Interviewer: What surface does the binder cover on this Bacillota thioredoxin?

Designer: A short helix and its neighbouring loops, where exposed hydrophobic side chains mix with polar groups. The structures are computed, and every statement about binding is a prediction from the modeled interface, not a measurement.

Interviewer: The target sequence is: MNPTIILSSQEQFNSLFENQAEALVLYFTTTTCNVCKSIFPKLEELMQGYTNPTIKIDAEMFPDIAGQHLIFTVPTILVFFEGKEVLRESRFIDFAKIDRMLDILKTEPQ

The starting minibinder, in which all replacements are made, is: GSEELEEIVKKFLEGVYERLRKEGYENPLEAFEEYVKENKDSFLLDEEFVEKLLKALDADNSSEINSMIEIIKKYLKQ

In silico complex, binder last:
Amino acid sequence: MNPTIILSSQEQFNSLFENQAEALVLYFTTTTCNVCKSIFPKLEELMQGYTNPTIKIDAEMFPDIAGQHLIFTVPTILVFFEGKEVLRESRFIDFAKIDRMLDILKTEPQ
Amino acid sequence: GSEELEEIVKKFLEGVYERLRKEGYENPLEAFEEYVKENKDSFLLDEEFVEKLLKALDADNSSEINSMIEIIKKYLKQ
Repeated sequence: MNPTIILSSQEQFNSLFENQAEALVLYFTTTTCNVCKSIFPKLEELMQGYTNPTIKIDAEMFPDIAGQHLIFTVPTILVFFEGKEVLRESRFIDFAKIDRMLDILKTEPQ
Repeated sequence: GSEELEEIVKKFLEGVYERLRKEGYENPLEAFEEYVKENKDSFLLDEEFVEKLLKALDADNSSEINSMIEIIKKYLKQ
């Protein structure tokens, strides 16, 4: 119902940020990240309760994007609202905190 | 191969430098060093990434990238 977008290009990444009306979730991973394999299904389950886009970004395919977002470890989950980073979770990811942030951001901005 | 790994590390560090410059730090390298110090225990925990970083130390990079690599090397002592 709310499938994760697998990033395929820089142009796609730029385009997704032009939607200012709702929060955007970024999930940074790598192919070899074993912890990511256990974390990603939990994020997918959480996002079924939302319509917000989730972008899965391979940090080795897009190292410049990972660097620009200061991604020094994976998995890392970021929440953006109106082009600004409002939440950052890595290593010990707190999904309840992500859920609360997304719920708060569902309120339409003025 | 090793050229691909070096390019990945180079692009990552270029992204980091650009982000720090955009945030308005007068000295982005100094800001980077503080970031590495605060994250050294979790920084680059993946053995594969550390290996890629060490191979990048032999690459022909810009002076900023070389400075960033030296900063990382300082806190990744063997």

What happens with Ile8→Asn and Phe12→Val?

Designer: Both are in helix 1. Ile8 rests on target Glu60 and Pro63, while Phe12 spans Pro63, Ala66, Gly67, Ile71 and Phe72. The pair is expected to reduce affinity sharply. No reliable pose emerges, perhaps because so much hydrophobic surface goes at once.

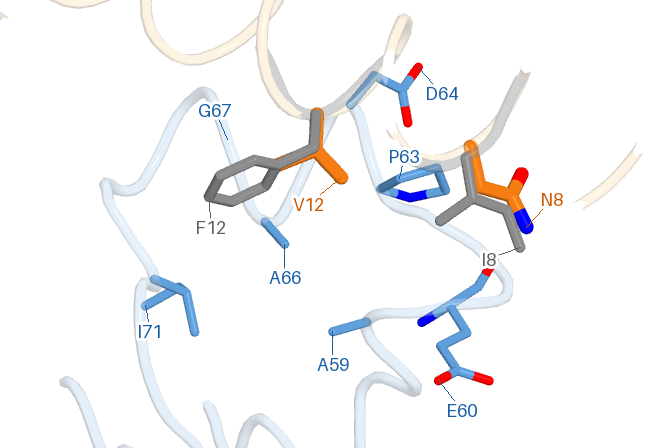
Ile8→Asn and Phe12→Val on the earlier pose near target Pro63 and Ile71, with old side chains gray, new ones orange and target residues blue. Throughout, dashed lines are the polar contacts of just the one model drawn; only those that persist from model to model count as bonds in the text.

Interviewer: And Tyr35→Lys, Ser42→Tyr and Leu45→Tyr?

Designer: Tyr35, in helix 2, lies against target Leu70 and Phe72. In the binder's loop, Ser42 hydrogen-bonds to target Arg91 and Leu45 has no lasting contact. This variant is expected to enhance affinity and becomes the baseline, the design to beat. Lys35 keeps Phe72, and the new tyrosines graze Phe72 and Pro63. Binder Leu20 and Asn39 now reach Leu70 and Phe72, so broader packing may explain it.

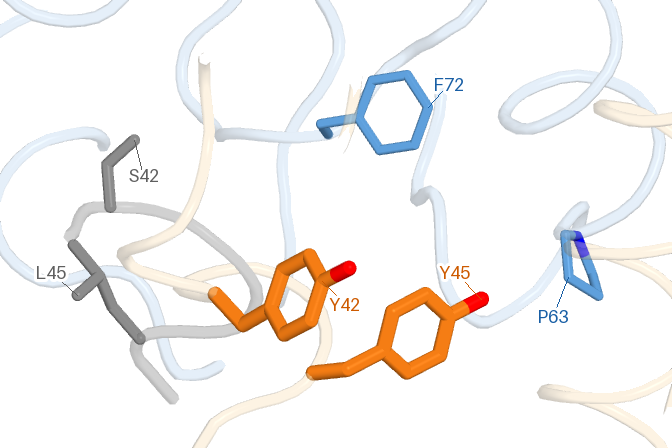
Ser42→Tyr and Leu45→Tyr near target Pro63 and Phe72, with the old binder laid onto the new pose.

Interviewer: What about Arg19→Ala with Leu44→Pro?

Designer: Arg19, in helix 1, contacts target Gln68 and Leu70 and hydrogen-bonds to the Gln68 backbone. Loop residue Leu44 touches target Ala59. Predicted affinity is about unchanged, so the baseline stays. Ala19 keeps the packing without the bond, and Pro44 loses contact, suggesting that both lost interactions are dispensable here.

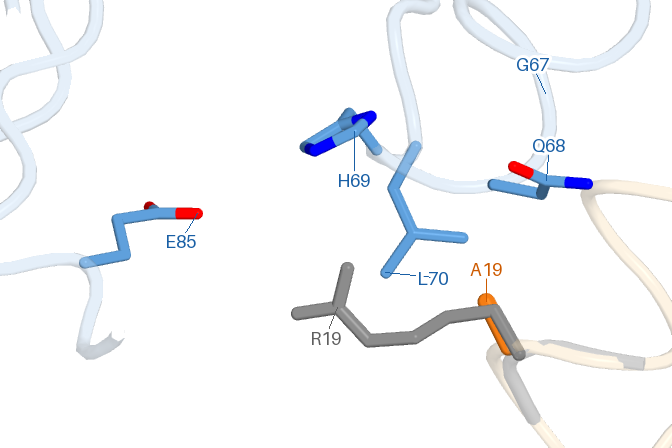
Arg19→Ala beside target Gln68 and Leu70.

Interviewer: Suppose we combine Ile8→Gln, Arg19→Glu and Phe32→Val?

Designer: Ile8 covers target Pro63, Arg19 meets Gln68 and Leu70, and Phe32, in helix 2, meets Phe72. A steep reduction in affinity is expected, with no dependable pose. Weakening two hydrophobic contacts could be responsible, as could the reversed charge.

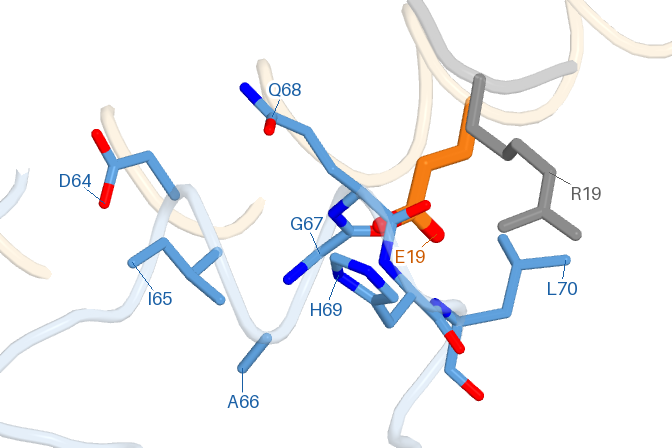
Arg19→Glu on the earlier pose, near target Gln68 and Leu70.

Interviewer: How do Phe12→Leu, Arg19→His and Leu44→Phe fare?

Designer: Phe12 bridges target Pro63 and Phe72, Arg19 bonds to Gln68, and Leu44 touches Ala59. Together they are expected to reduce affinity greatly. The binder shifts: Leu12 moves to target Ile71, Phe72 and Thr73, His19 lacks the bond, and Phe44 only brushes Arg91. Binder Leu20, Lys35 and Asn39 lose their contacts, which probably contributes.

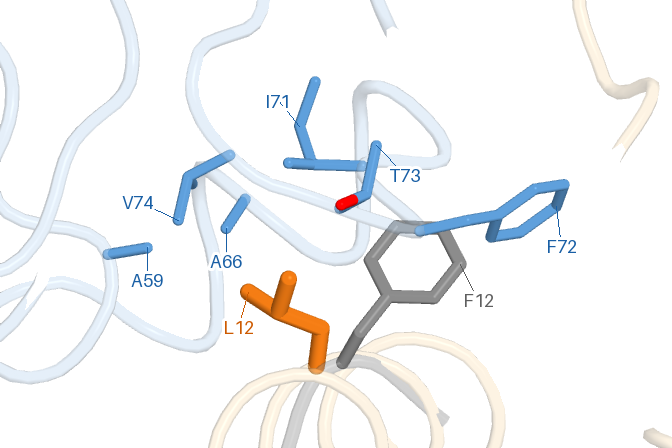
Phe12→Leu near target Ile71, Phe72 and Thr73, with the old binder laid onto the new pose.

Interviewer: And Phe12→Leu with Val16→Leu and Lys35→Leu?

Designer: All three old residues touch target Phe72. Val16, in helix 1, also contacts Leu70 and makes a backbone hydrogen bond with Gly67. Expected affinity is much reduced, and the pose is uncertain. Leucine is hydrophobic, so shape may matter more than greasiness here.

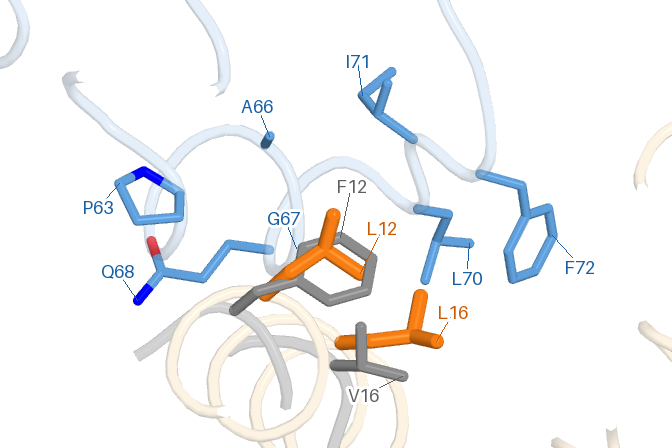
Val16→Leu and Phe12→Leu around target Gly67, Leu70 and Phe72.

Interviewer: What comes of Leu20→Ala and Phe32→Tyr?

Designer: Leu20, in helix 1, sits on target Leu70, and Phe32 on Phe72. The expected result is a large reduction in affinity. Ala20 loses contact and Tyr32 hardly reaches Phe72. Binder Lys35 and Val36 gain contacts with those target residues, apparently without compensating.

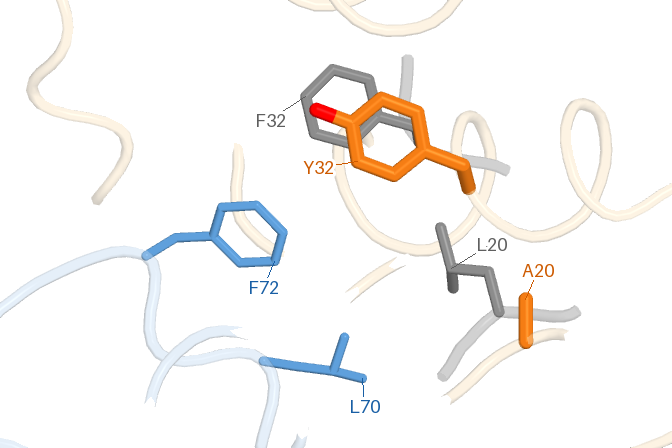
Phe32→Tyr and Leu20→Ala beside target Leu70 and Phe72.

Interviewer: Take Val16→Thr and Leu53→Ala.

Designer: Val16 contacts target Gly67, Leu70 and Phe72, while Leu53, in helix 3, makes no steady contact. These are expected to enhance affinity, and both join the baseline. Thr16, shaped like valine, keeps packing on Gly67 and Phe72 but loses the backbone bond. Binder Val36 gains Phe72, Leu44 gains Ile71, and Tyr45 bonds to the Ala59 backbone. A better-seated loop may be the reason, though neither replacement can be credited alone.

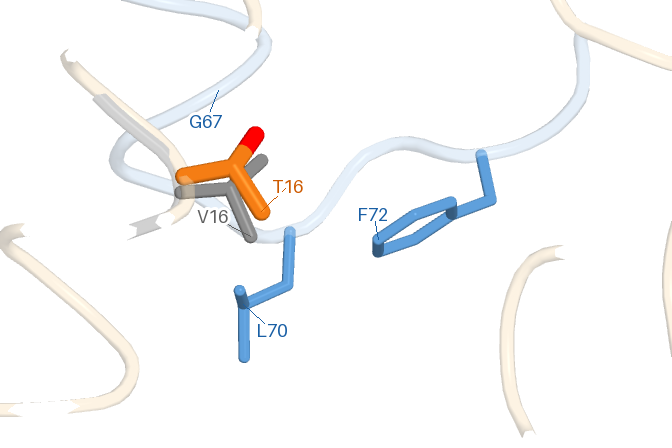
Val16→Thr near target Gly67, Leu70 and Phe72.

Interviewer: What about Lys35→Phe and Phe43→Leu?

Designer: Lys35 leans on target Phe72, which loop residue Phe43 just skims. This pair is expected to reduce affinity substantially. Both new residues contact Phe72, and Phe35 adds Leu70, but binder Val36 loses Phe72 and Leu44 loses Ile71 and Thr73. The local gains seem to cost packing elsewhere.

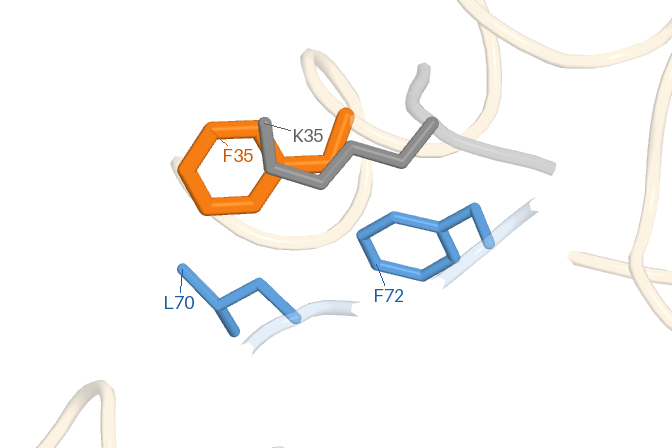
Lys35→Phe beside target Leu70 and Phe72.

Interviewer: And Tyr45→Ser with Asp46→Phe?

Designer: Tyr45 lies on target Ala59 and Glu60, bonding to the Ala59 backbone, and its loop neighbour Asp46 grazes Thr32. Affinity is expected to be far lower. Ser45 bonds to target Thr73 and Phe46 meets Thr30, while binder Thr16, Leu20 and Val36 lose hydrophobic contacts. The altered loop may seat the helices less well.

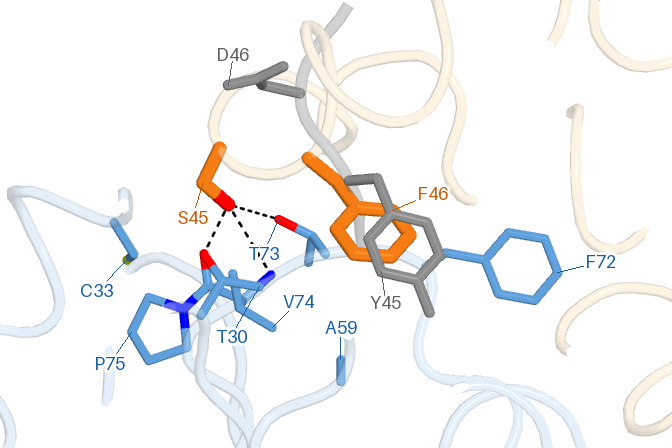
Tyr45→Ser and Asp46→Phe near target Thr30, Ala59 and Thr73, with the old binder laid onto the new pose.

Interviewer: What does Phe49→Leu do?

Designer: Phe49, in helix 3, has only slight contact with target Glu60. Affinity is expected to hold about level, and the baseline stands. Leu49 packs against Glu60, but a nonpolar contact with a charged residue probably adds little.

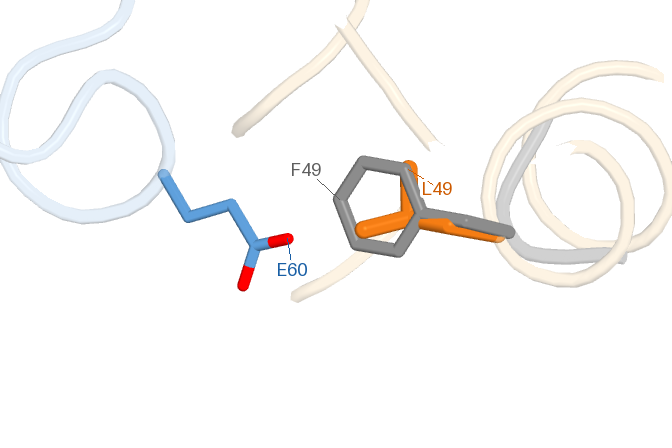
Phe49→Leu beside target Glu60.

Interviewer: How about Arg19→Leu, Glu38→Trp and Asn39→Ile?

Designer: Arg19 contacts target Gln68 and Leu70. In helix 2, Asn39 touches Phe72 and Glu38 has no regular partner. The combination is expected to reduce affinity severely. It swaps three polar residues for hydrophobic ones, but without a trustworthy pose the cause stays open.

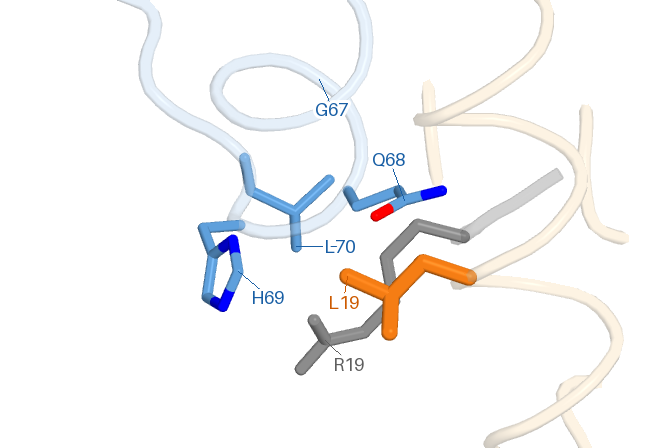
Arg19→Leu near target Gln68 and Leu70.

Interviewer: And Gln78→Asn?

Designer: Gln78 ends the binder and has no steady target contact. No real change in affinity is expected, so the baseline remains. Asn78 is chemically similar and also stays clear.

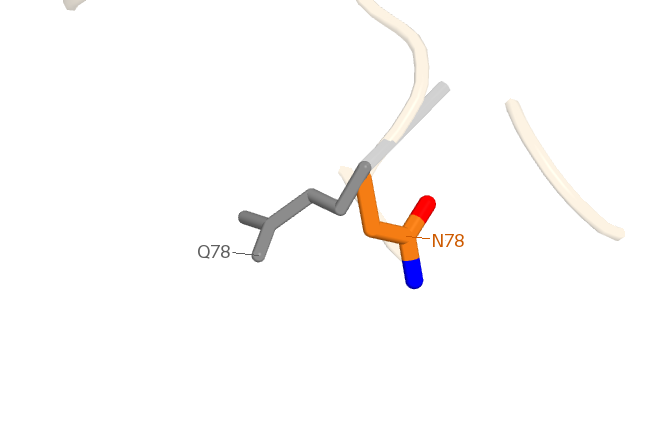
Gln78→Asn, with no target residue close enough to draw.

Interviewer: What about Lys11→Met, Leu20→Phe and Leu44→Met?

Designer: Lys11, in helix 1, touches target Pro63, and Leu20 touches Leu70. Leu44 by now nestles among Ala59, Ile71, Phe72, Thr73 and Val74, with a backbone hydrogen bond to Phe72. Greatly reduced affinity is expected, and no convincing pose forms. Reshaping either leucine could spoil a close fit.

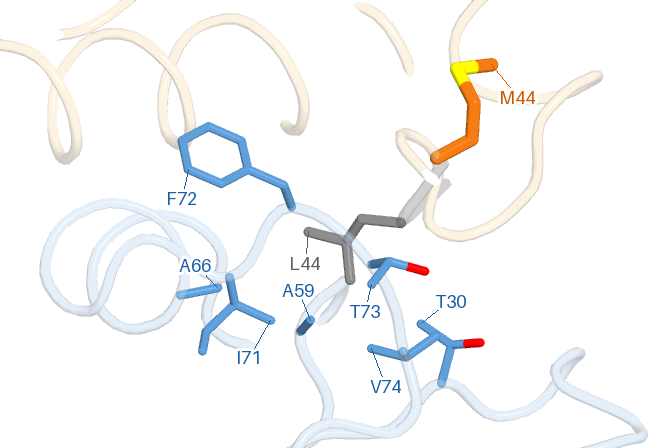
Leu44→Met among target Ala59, Ile71, Phe72, Thr73 and Val74.

Interviewer: What does Phe43→Leu do alone?

Designer: Phe43 only skims target Phe72. Its replacement is expected to reduce affinity markedly. Leu43 skims it too, but binder Phe12 loses Phe72, and Leu44 again loses Ile71 and Thr73. The ring probably holds its neighbours in place, which may also account for the loss when this replacement accompanies Lys35→Phe.

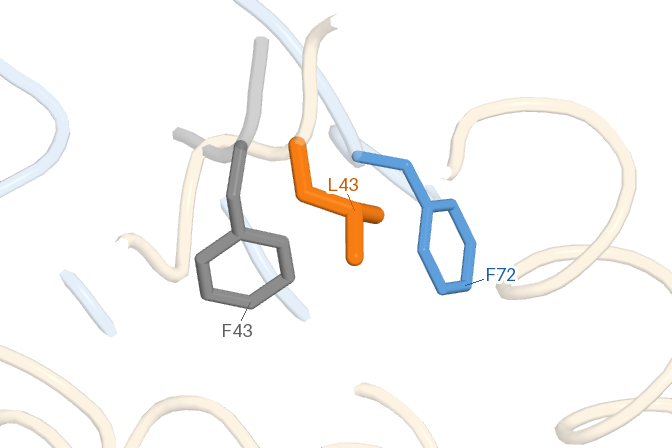
Phe43→Leu beside target Phe72.

Interviewer: And Leu44→Phe alone?

Designer: Leu44 fills the site between target Ala59 and Val74. Here the expected reduction in affinity is large. Phe44 keeps the backbone bond but none of the packing, and binder Tyr45 loses its bond to Ala59. The ring seems too bulky. Proline's earlier tolerance may reflect a baseline in which Leu44 touches only Ala59.

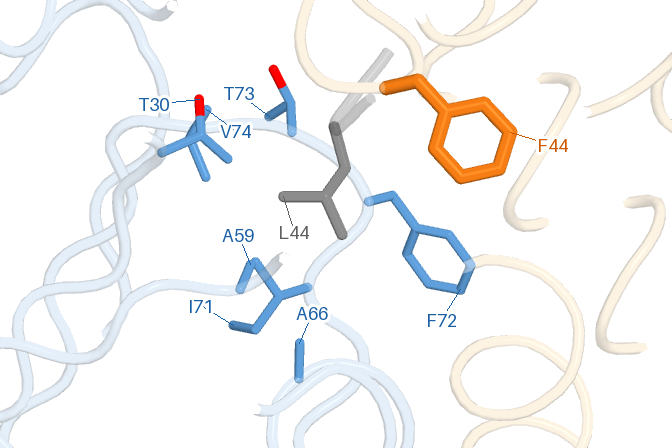
Leu44→Phe among target Ala59, Ile71, Phe72 and Val74.

Interviewer: Consider Ile8→Leu, Lys11→Leu and Thr16→Ala.

Designer: Ile8 and Lys11 share target Pro63, Ile8 also touches Glu60, and Thr16 meets Gly67 and Phe72. They are expected to reduce affinity by a wide margin. Leu8 loses Glu60, Leu11 adds the acidic Asp64, and Ala16 bonds to the Gly67 backbone but loses Phe72. Thinner packing and the loss of a positive charge near acidic residues may both matter.

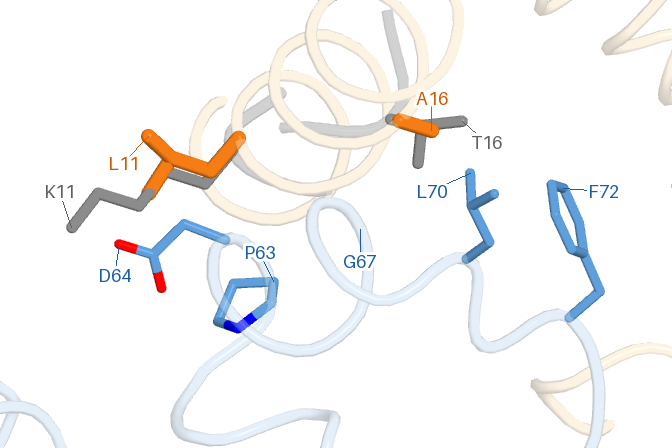
Thr16→Ala and Lys11→Leu near target Pro63, Asp64, Gly67 and Phe72.

Interviewer: What about Leu5→Ala?

Designer: Leu5, early in helix 1, has no persistent target contact. The replacement is expected to enhance affinity and enters the baseline. Ala5 makes no contact either, but binder Asp46 gains a hydrogen bond to target Thr32. Any effect is presumably indirect, and the contacts don't show how it arises.

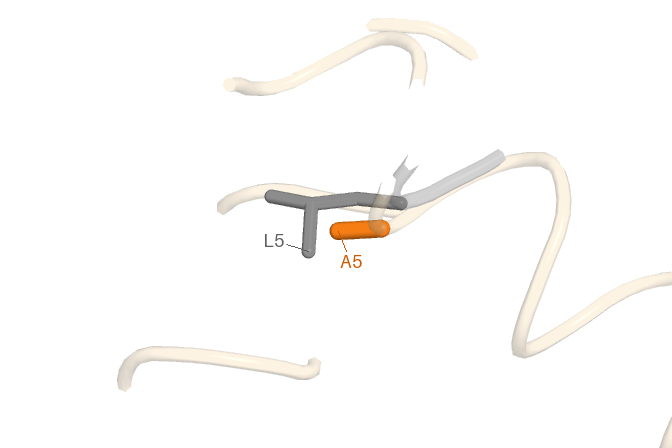
Leu5→Ala, with no target residue within drawing range.

Interviewer: And Lys37→Glu?

Designer: Lys37, in helix 2, doesn't steadily touch the target. Expected affinity is much the same, so it isn't kept. Glu37 stays clear too. The Asp46 bond to target Thr32 disappears, suggesting that this bond alone counts for little.

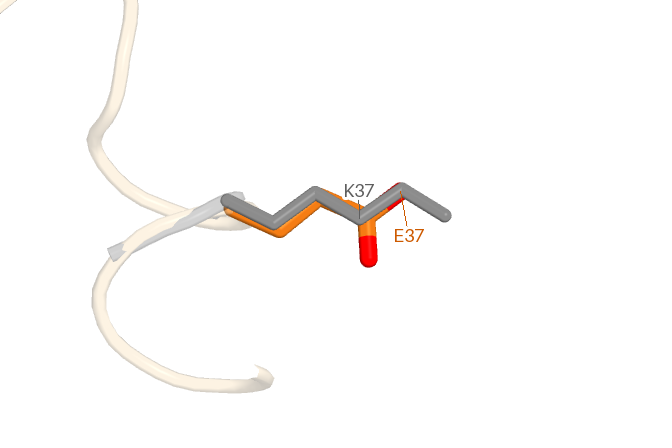
Lys37→Glu, with no target residue near enough to show.

Interviewer: Which design comes out best?

Designer: The one carrying Leu5→Ala, Val16→Thr, Tyr35→Lys, Ser42→Tyr, Leu45→Tyr and Leu53→Ala. It has a confidently modeled interface and is expected to enhance affinity greatly over the start. Its sequence is: GSEEAEEIVKKFLEGTYERLRKEGYENPLEAFEEKVKENKDYFLYDEEFVEKALKALDADNSSEINSMIEIIKKYLKQ

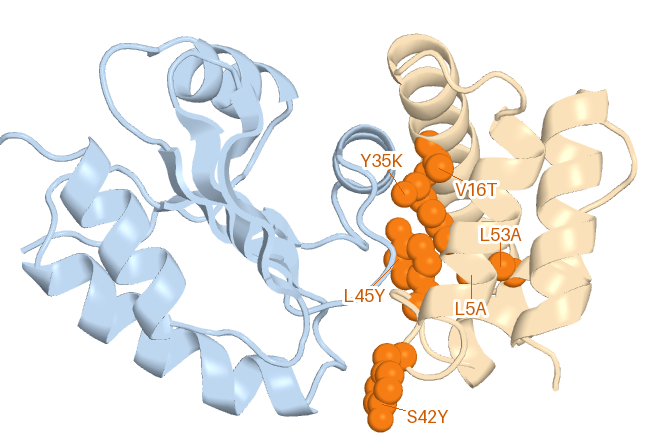
The whole final complex, with the target pale blue, the binder pale orange and side chains that differ from the start as orange spheres.

Interviewer: So what does this target want from a binder?

Designer: The predictions favor close packing around target Phe72, supplied by aromatic Phe12 and Phe32, compact Thr16 and Val36, and polar Lys35 and Asn39. Binder Ile8, Lys11 and Phe12 cover target Pro63, and Leu20 covers Leu70. Much of that evidence comes from combined replacements.

The clearest preferences are in the binder's loop: an aromatic ring at 43 and leucine at 44, whose backbone pairs with target Phe72. Alongside them, Tyr42 and Tyr45 bond to the backbones of target Thr73 and Ala59. Away from the interface, alanine is favored at 5, and at 53 in company with Thr16.

The predictions argue against leucine at 43, phenylalanine at 44, and combinations that shrink Phe12 or add hydrophobic contacts at the expense of existing packing.